Researcher: The target is a predicted acetyltransferase from Lactobacillaceae.

Its sequence: MEIKKVNTTDQDFNRLVRMLDKTLANFNNDIQITEKNEYHVFNSVTDLSDAYVAYNVYQAIGCVATKHYCTGVLEIKRLFVNLTARGNGIATKLINKLESQAYSDGYTKLIVETGKNNTNAIRLYTKMNYQVVDNYSPYDGLSNSVCMSKKLL

The starting minibinder: DEILDVESASGQRFRLTRSTFERMRDFFAEYAASDSAPVGYGPFDAIFAMFEEIRDGLEREANQ

Backbone model:
Amino acid sequence: MEIKKVNTTDQDFNRLVRMLDKTLANFNNDIQITEKNEYHVFNSVTDLSDAYVAYNVYQAIGCVATKHYCTGVLEIKRLFVNLTARGNGIATKLINKLESQAYSDGYTKLIVETGKNNTNAIRLYTKMNYQVVDNYSPYDGLSNSVCMSKKLL
Amino acid sequence: DEILDVESASGQRFRLTRSTFERMRDFFAEYAASDSAPVGYGPFDAIFAMFEEIRDGLEREANQ
């Protein structure tokens, strides 16, 4: 299993993201919301800095991206591992790779946001020594968001 | 295919087929059982929140 740093236009990175997005869009299209539409299906941010793809031999099986947040601070975005590759620690390996790269690039802190009900995501980052912090912009004021942070060094 | 008409605790109403609900339930159960849940992934979190509102609404109606 190999993890490669790729350009954010990389075909494998974008295929993995679109595969999950299509499934989610299909669910959204199959549900009618007949009162107020307070649910939004958000696309990923467009200002991604770097991306990483995990390979099992020739098959792209997981990805993650990062976004420059501010001086010294890098945000983790779009972590996804294919369900057929689950149980192999691939999410941990992707995060370890981006942490090493962020340190080499001069970042001192990583941040991440997830939905408060995504308990598996919170557990993953807690196990990797991320700590819950006050929500950072644009998530400040959003009670359904949990923000987490890890200092590099 | 049965049509579900569900009201959430917040007053939002949802209409979907039972087969759609069951596909969503099975899909999210796969991620709940794994260390591979998407993170920093807005569309996943939004649809997951919607699924939870529908599930909770159905459960509330069954208890009435």

Modeller: Every structure and binding effect here comes from computation, not measurement.

Researcher: I'm worried that proline in place of the binder's loop residue Ala37, with leucine in place of Ile47 in helix 2, might wreck binding. Should I be? Ala37 only grazes the target, while Ile47 packs against its Leu24, Phe27, Asn28 and Val41.

Modeller: No, binding is predicted to improve, so this becomes the incumbent. Pro37 rests on the target's Asn120 and Ala121, and Leu47 keeps Leu24 and Phe27. Proline may stiffen the loop in a useful shape, though either mutation could be responsible.

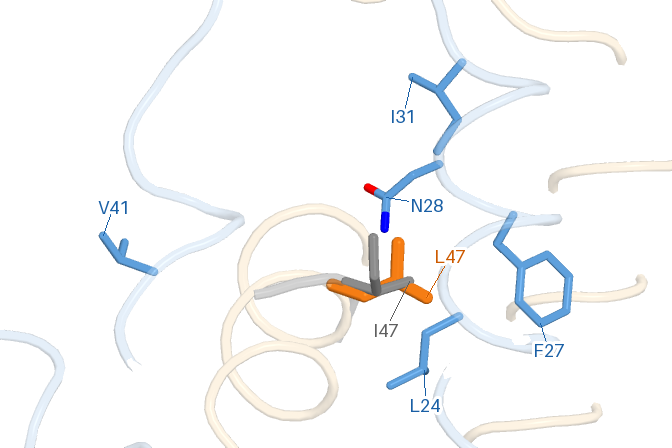
Leucine (orange) in place of Ile47 (gray), near the target's Leu24, Phe27, Asn28 and Val41 (blue). Here and below, any dashes link polar atoms that lie close in one sampled model; the description keeps to bonds found in a majority of the models.

Researcher: Rank lysine in place of Gln12, plus histidine in place of Pro37, against the incumbent. Gln12, on strand 2, skims the target's Thr34, Glu35 and Asn37; Pro37 sits on its Asn120 and Ala121.

Modeller: The incumbent is predicted to bind more strongly. Lys12 forms a salt bridge with the target's Glu38, but His37 shifts to Asn118, and the binder's Tyr31 loses its backbone hydrogen bond to Asn120. Disturbing the loop may cost more than the bridge earns.

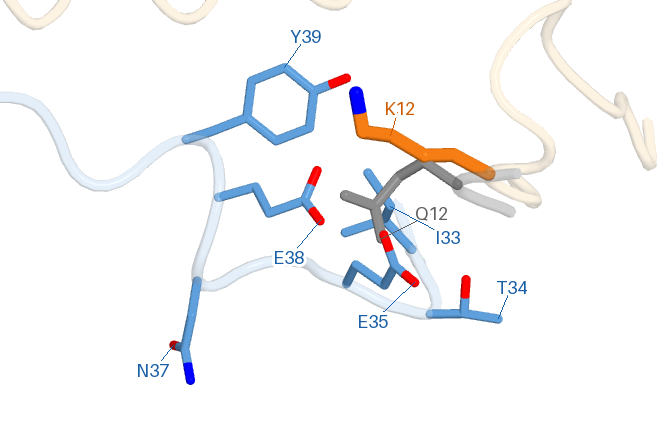
Lysine in place of Gln12, near the target's Thr34, Glu35, Glu38 and Tyr39.

Researcher: Is binding worse or better with lysine in place of Thr20 in helix 1 and methionine in place of Phe48 in helix 2? They touch the target's Asp30 and Asn117, respectively.

Modeller: Worse, by prediction. Met48 keeps Asn117 and adds Asn118. Lys20 pairs with the target's Asp30, but the binder's Arg23 loses its own bridge there, so the new charge may merely displace an existing one.

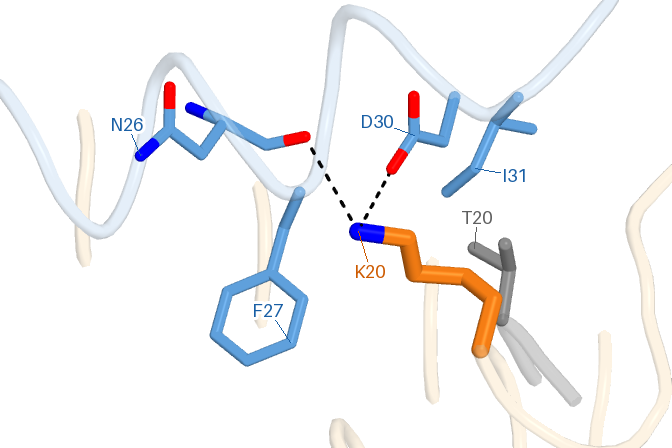
Lysine in place of Thr20, near the target's Asn26, Phe27, Asp30 and Ile31.

Researcher: Should I worry about methionine in place of Phe44 and phenylalanine in place of Leu47? Both helix 2 residues lie against the target's Leu24, and Leu47 also meets its Phe27.

Modeller: Yes, predicted binding is far worse, with no reliable bound structure to inspect. Perhaps this hydrophobic patch needs the ring at 44 and has no room for one at 47.

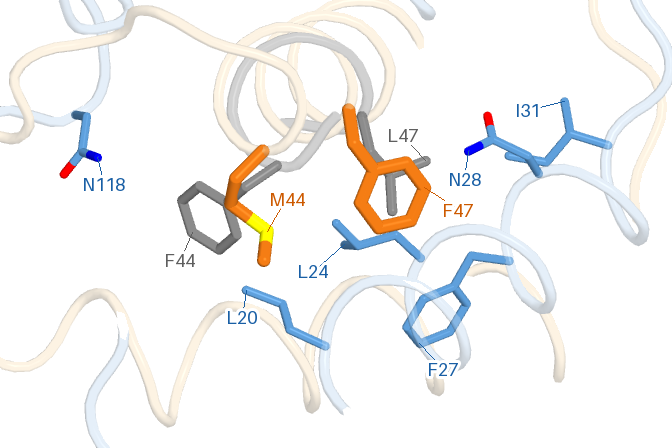
Methionine in place of Phe44 and phenylalanine in place of Leu47, overlaid on the earlier pose near the target's Leu24 and Phe27.

Researcher: Which is predicted to bind more strongly, the incumbent or a design with lysines in place of Ala33 and Ala46? Ala33 in helix 1 brushes the target's Asn120, and Ala46 in helix 2 its Tyr39 and His40.

Modeller: Neither; they look equivalent in the predictions, and the incumbent stays. Lys33 hardly engages the target, while Lys46 leans on its Tyr39 and Val41. Both probably sit at the rim, where a long charged side chain can reach water.

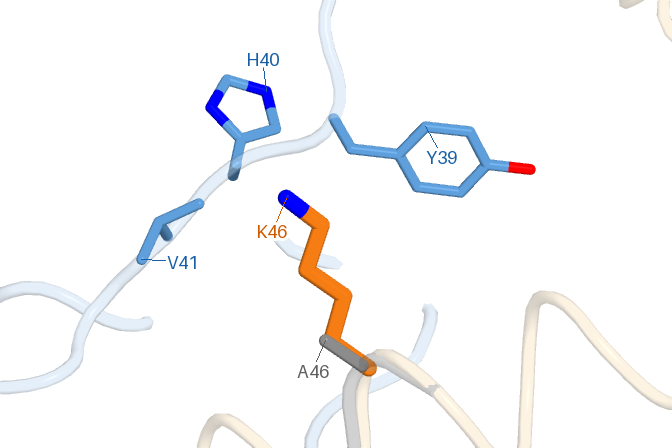
Lysine in place of Ala46, near the target's Tyr39, His40 and Val41.

Researcher: Is binding better or worse with tryptophan in place of Glu30 and glutamate in place of Asp35? Glu30 in helix 1 contacts the target's Leu83 and Arg86. Asp35, in the loop, hydrogen-bonds to the backbone of its Gly87 and Gly89.

Modeller: Much worse, as modelled. Trp30 keeps only Leu83, and Glu35 loses both hydrogen bonds. A short aspartate can nestle against a loop's backbone amides, and one extra carbon may spoil that fit, although the bulky tryptophan could contribute.

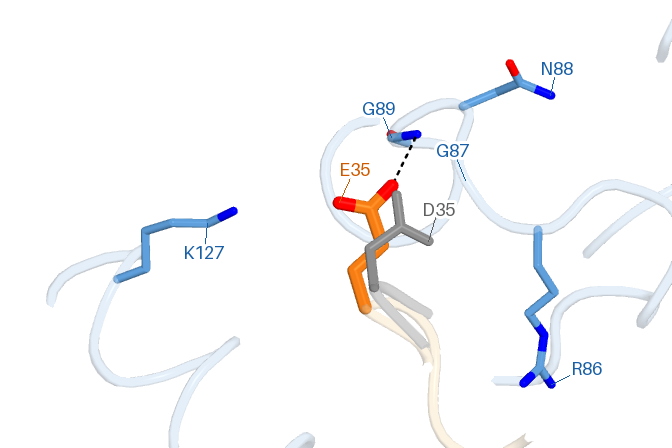
Glutamate in place of Asp35, near the target's Arg86, Gly87, Asn88 and Gly89.

Researcher: Might valine in place of Met24 and isoleucine in place of Ala46 damage binding? Met24 in helix 1 covers the target's Phe27 and Ile31; Ala46 scarcely reaches its Tyr39.

Modeller: Yes, binding is predicted to worsen. Ile46 gains the target's Tyr39 and Val41, but the shorter Val24 no longer reaches Ile31. That gap is a plausible cause, and side chains branched close to the backbone also suit helices less well.

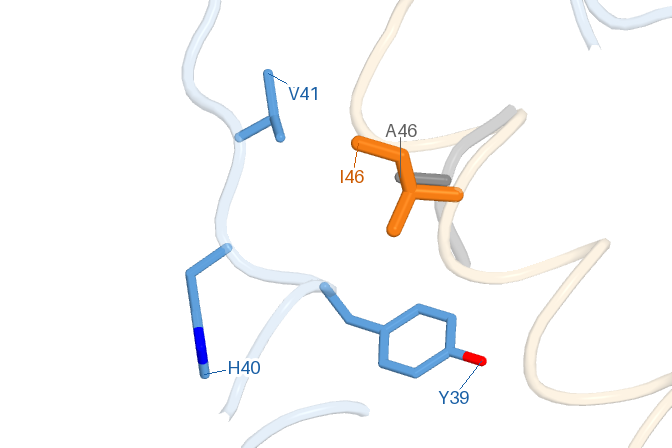
Isoleucine in place of Ala46, near the target's Tyr39, His40 and Val41.

Researcher: How does serine in place of Val39, with tyrosine in place of Phe44, rank against the incumbent? Val39, in the loop, bonds to the backbone of the target's Arg78 and Leu79 and packs against Leu79, Ala121 and Tyr125. Phe44 touches its Leu24.

Modeller: The variant is predicted to be stronger and becomes the incumbent. Ser39 keeps the Leu79 backbone bond and hydrogen-bonds to the target's Tyr125. Tyr44 stays on Leu24, and the binder's Asp45 gains a hydrogen bond to Thr114. A small hydroxyl may suit this partly polar site, but neither mutation appears alone.

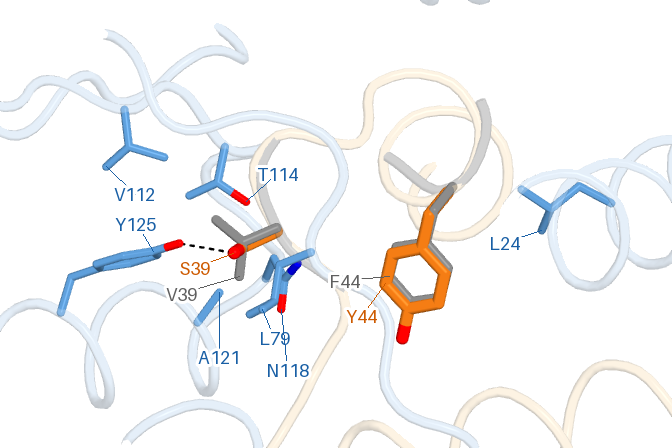
Serine in place of Val39 and tyrosine in place of Phe44, near the target's Leu24, Leu79, Ala121 and Tyr125.

Researcher: Is binding worse or better with aspartate in place of Glu30 and glutamine in place of Ala46? Glu30 lies on the target's Leu83 and bridges to its Arg86, and Ala46 now rests on its Tyr39.

Modeller: Neither; predicted binding is about unchanged, so the incumbent stands. The new aspartate keeps Leu83 without the salt bridge, and Gln46 makes only glancing contact. The bridge seems to add little, perhaps because water competes for it.

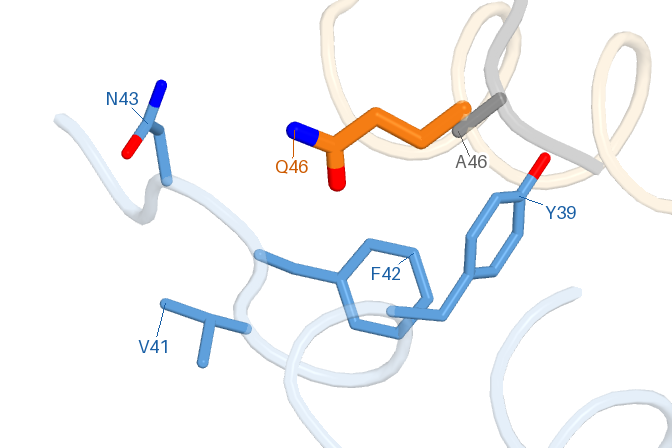
Glutamine in place of Ala46, near the target's Tyr39 and Val41.

Researcher: I'm uneasy about aspartate in place of Leu16 and threonine in place of Tyr31. Should I be? Leu16 on strand 2 touches the target's Ile31, and Tyr31 in helix 1 its Leu83.

Modeller: Yes, predicted binding drops sharply, and no trustworthy pose emerges. A charge beside a hydrophobic residue and the removal of a large ring could each harm the interface or the binder's own fold.

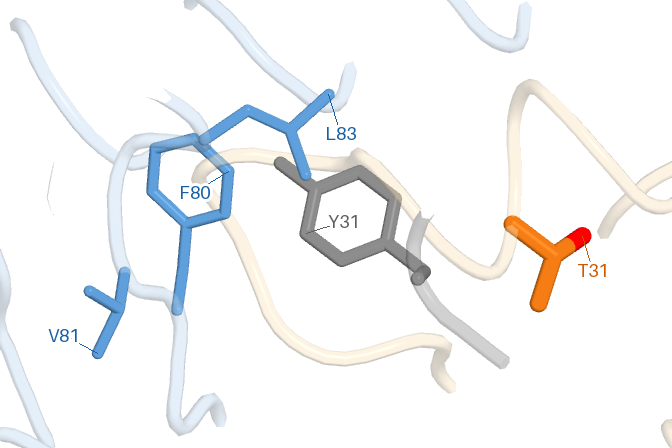
Threonine in place of Tyr31, overlaid on the earlier pose near the target's Phe80, Val81 and Leu83.

Researcher: Rank threonine in place of Arg23, plus lysine in place of Glu30, against the incumbent. Arg23 in helix 1 lies on the target's Phe27 and bridges to its Asp30; Glu30 meets its Leu83 and Arg86.

Modeller: The predictions favor the incumbent. The packing survives, but both salt bridges go. Since the Arg86 bridge looks dispensable, I suspect the loss of Arg23's, or the positive Lys30 beside the target's arginine.

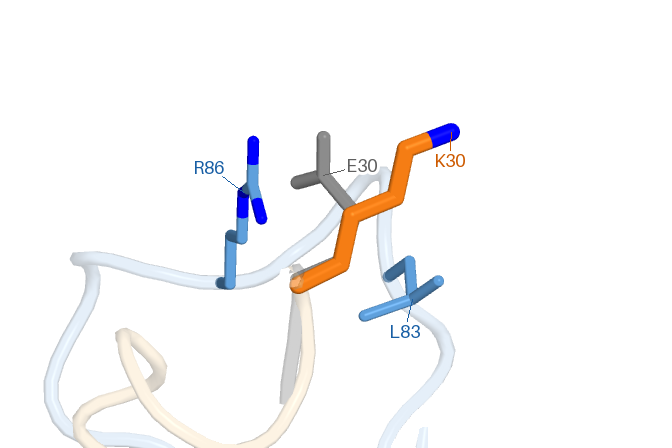
Lysine in place of Glu30, near the target's Leu83 and Arg86.

Researcher: Does binding get better or worse with lysine in place of Arg15 and glutamine in place of Glu30? Arg15 on strand 2 packs against the target's Gln32 and pairs with its backbone, while Glu30 has Leu83 and Arg86.

Modeller: Neither, in the predictions, and the incumbent remains. Lys15 preserves both Gln32 interactions, as one might expect of another long, basic side chain. Gln30 retains Leu83 and gives up the bridge at no apparent cost.

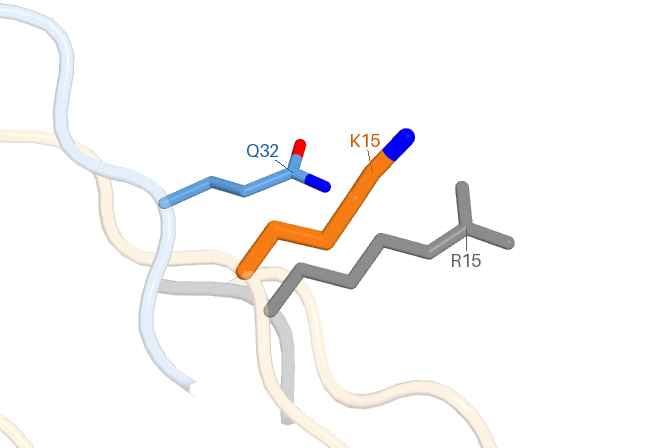
Lysine in place of Arg15, beside the target's Gln32.

Researcher: Could valine in place of Arg15 and phenylalanine in place of Pro38 wreck binding? Arg15 lies along the target's Gln32. Pro38, in the loop, touches its Leu20 and makes a backbone hydrogen bond to Asn118.

Modeller: Yes, a large loss is predicted. Val15 keeps only the backbone pairing. Phe38 adds the target's Phe80, but the binder's Asp35 loses contacts with Gly87 and Asn88. Trading proline for a bulky ring may distort the loop.

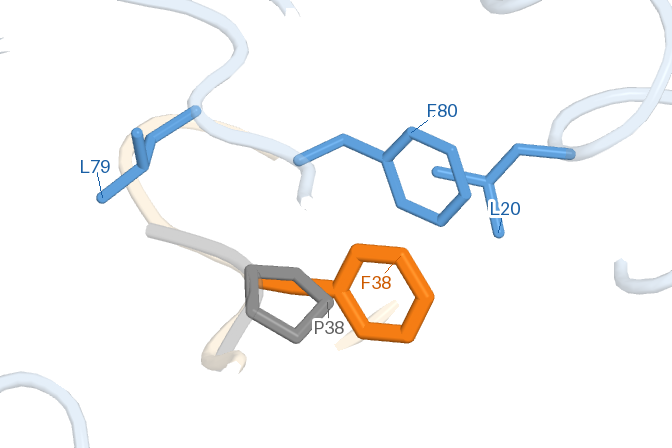
Phenylalanine in place of Pro38, near the target's Leu20, Leu79 and Phe80.

Researcher: Which is expected to be stronger, the incumbent or a design with phenylalanine in place of Tyr41 and isoleucine in place of Tyr44? Tyr41, in the loop, hydrogen-bonds to the target's Asp21, Arg78 and Val17 backbone; Tyr44 rests on its Leu24.

Modeller: The incumbent, by a wide predicted margin. Ile44 still touches Leu24, and Phe41 packs well but cannot make those hydrogen bonds. The binder's Gly40 also loses its backbone bond to Glu113. The Tyr41 hydroxyl probably anchors the loop, though losing the ring at 44 may matter too.

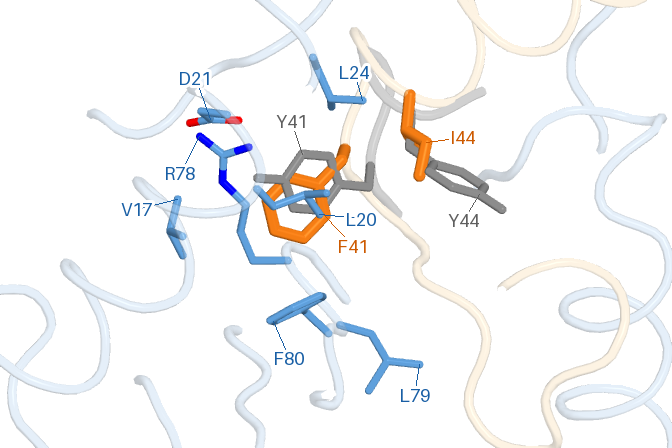
Phenylalanine in place of Tyr41 and isoleucine in place of Tyr44, near the target's Val17, Asp21, Leu24 and Arg78.

Researcher: Is binding worse or better with tyrosine in place of Arg13 and valine in place of Glu30? Arg13 on strand 2 pairs with the backbone of the target's Thr34, and Glu30 contacts its Leu83 and Arg86.

Modeller: Neither; the computed result is about the same, and the incumbent holds. Tyr13 keeps the pairing and adds packing on Thr34, while Val30 keeps Leu83. Position 13 seems to work mainly through its backbone.

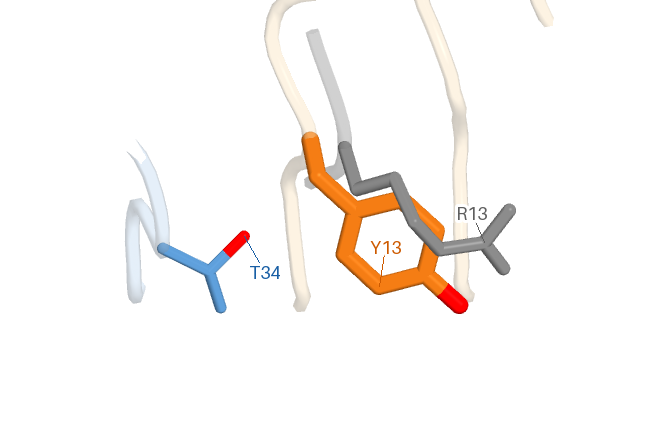
Tyrosine in place of Arg13, beside the target's Thr34.

Researcher: Should tyrosine in place of the binder's Phe27 and alanine in place of Pro38 concern me? That helix 1 phenylalanine sits against the target's Thr23, Leu24 and Phe27, and Pro38 against its Leu20.

Modeller: Yes, binding is predicted to weaken greatly. Tyr27 loses Leu24, Ala38 loses Leu20, and the binder's Ser36 lets go of Ala91. The hydroxyl may fit poorly in this hydrophobic patch, and alanine may leave the loop too flexible.

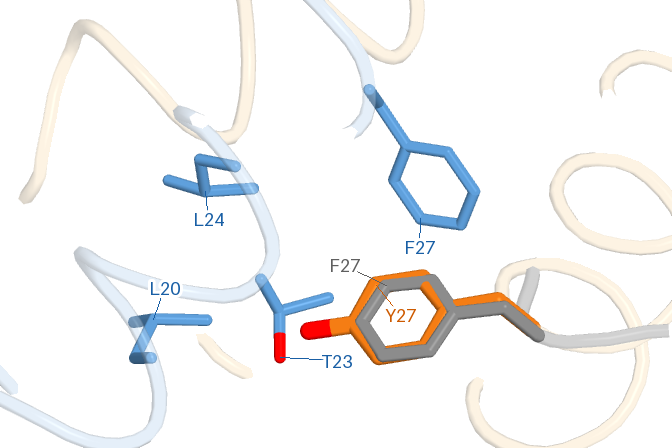
Tyrosine in place of the binder's Phe27, near the target's Leu20, Thr23, Leu24 and Phe27.

Researcher: Rank asparagine in place of the binder's Phe27, with serine in place of Pro37, against the incumbent. The first covers the target's Thr23, Leu24 and Phe27, the second its Asn120 and Ala121.

Modeller: The incumbent is expected to bind far more strongly, and the variant has no dependable pose. Both mutations swap a nonpolar ring for a small polar group, plausibly stripping away packing and loop rigidity together.

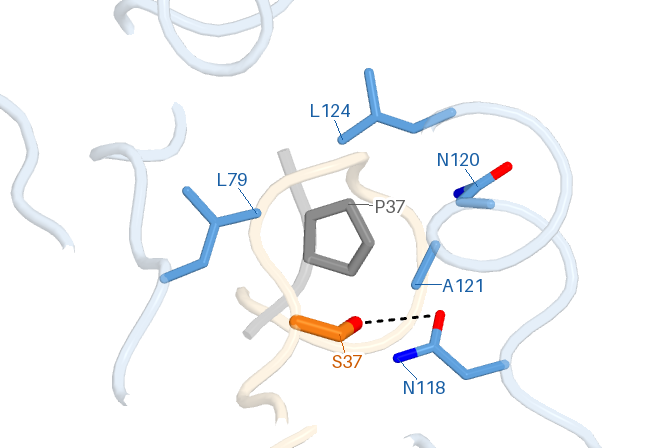
Serine in place of Pro37, near the target's Asn118, Asn120 and Ala121.

Researcher: Is binding better or worse with proline in place of Ala32 and serine in place of Ala49? Ala32, late in helix 1, makes a backbone hydrogen bond to the target's Asn120. Ala49 in helix 2 grazes its Asn117.

Modeller: Far worse, by prediction, and the binder cannot be placed with confidence. Proline lacks a backbone amide hydrogen and may disrupt the helix leading into the loop, but that is inference from chemistry alone.

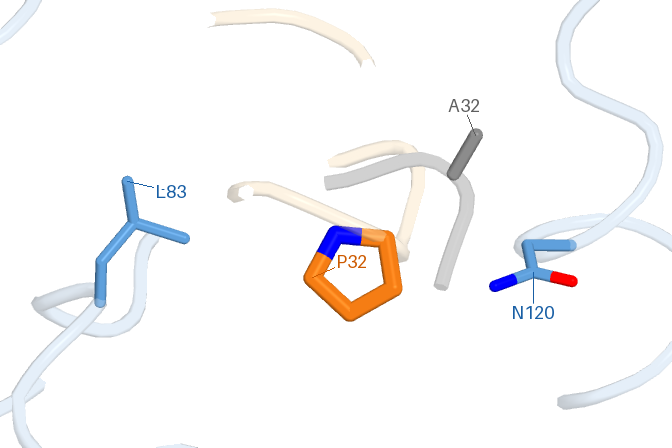
Proline in place of Ala32, overlaid on the earlier pose near the target's Leu83 and Asn120.

Researcher: I'm worried about methionine in place of Tyr31 and glutamate in place of Pro37. Should I be? Tyr31 touches the target's Leu83, and Pro37 its Asn120 and Ala121.

Modeller: Yes, predicted binding is much poorer, without a credible complex to examine. Glutamate may loosen the loop and push a charge against the target's Ala121, while methionine may be a poor substitute for the ring.

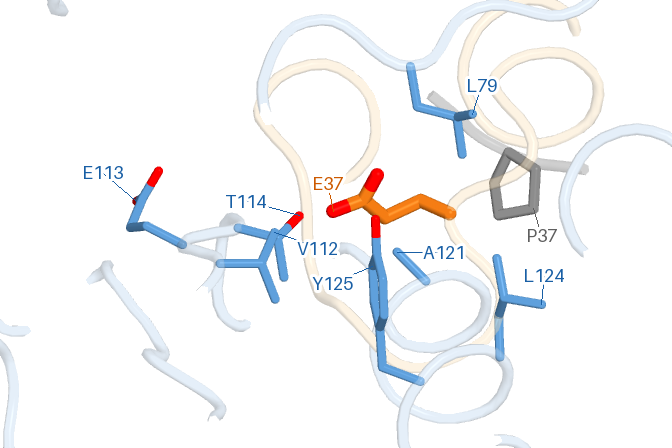
Glutamate in place of Pro37, overlaid on the earlier pose near the target's Leu79, Ala121 and Tyr125.

Researcher: Which design is best overall?

Modeller: The one carrying Pro37, Ser39, Tyr44 and Leu47. It is predicted to bind far better than the start, with a confidently modelled interface.

Its sequence: DEILDVESASGQRFRLTRSTFERMRDFFAEYAASDSPPSGYGPYDALFAMFEEIRDGLEREANQ

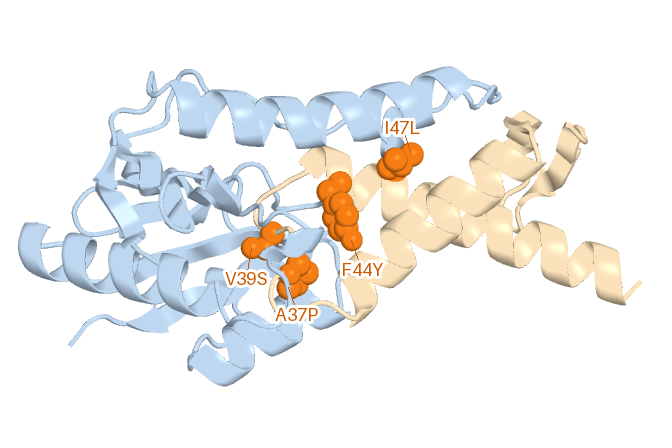
The final complex, with the target pale blue, the binder pale orange and side chains that differ from the start as orange spheres.

Researcher: What does this target want from a binder?

Modeller: The mutations come in pairs, so individual preferences are inferred. The predictions favor a closely fitted binder loop: a short acid at 35 for the target's Gly87 to Gly89 backbone, prolines at 37 and 38, serine at 39 for its Tyr125, and tyrosine at 41 for its Asp21 and Arg78.

They also favor covering the target's Leu24, Phe27 and Ile31 with the binder's Leu16, Met24, Phe27, Leu47 and an aromatic ring at 44. The binder's Tyr31 belongs against Leu83, and its Arg23 opposite the target's Asp30. Binder positions 13 and 15 supply backbone pairing, with a long side chain seemingly preferred at 15, while 13, 30, 33 and 46 tolerate some variety.

The predictions argue against replacing the loop prolines, removing the Tyr41 hydroxyl, putting polar groups in the hydrophobic patch or introducing proline at 32. Nor do they reward a new contact that comes at the expense of established ones.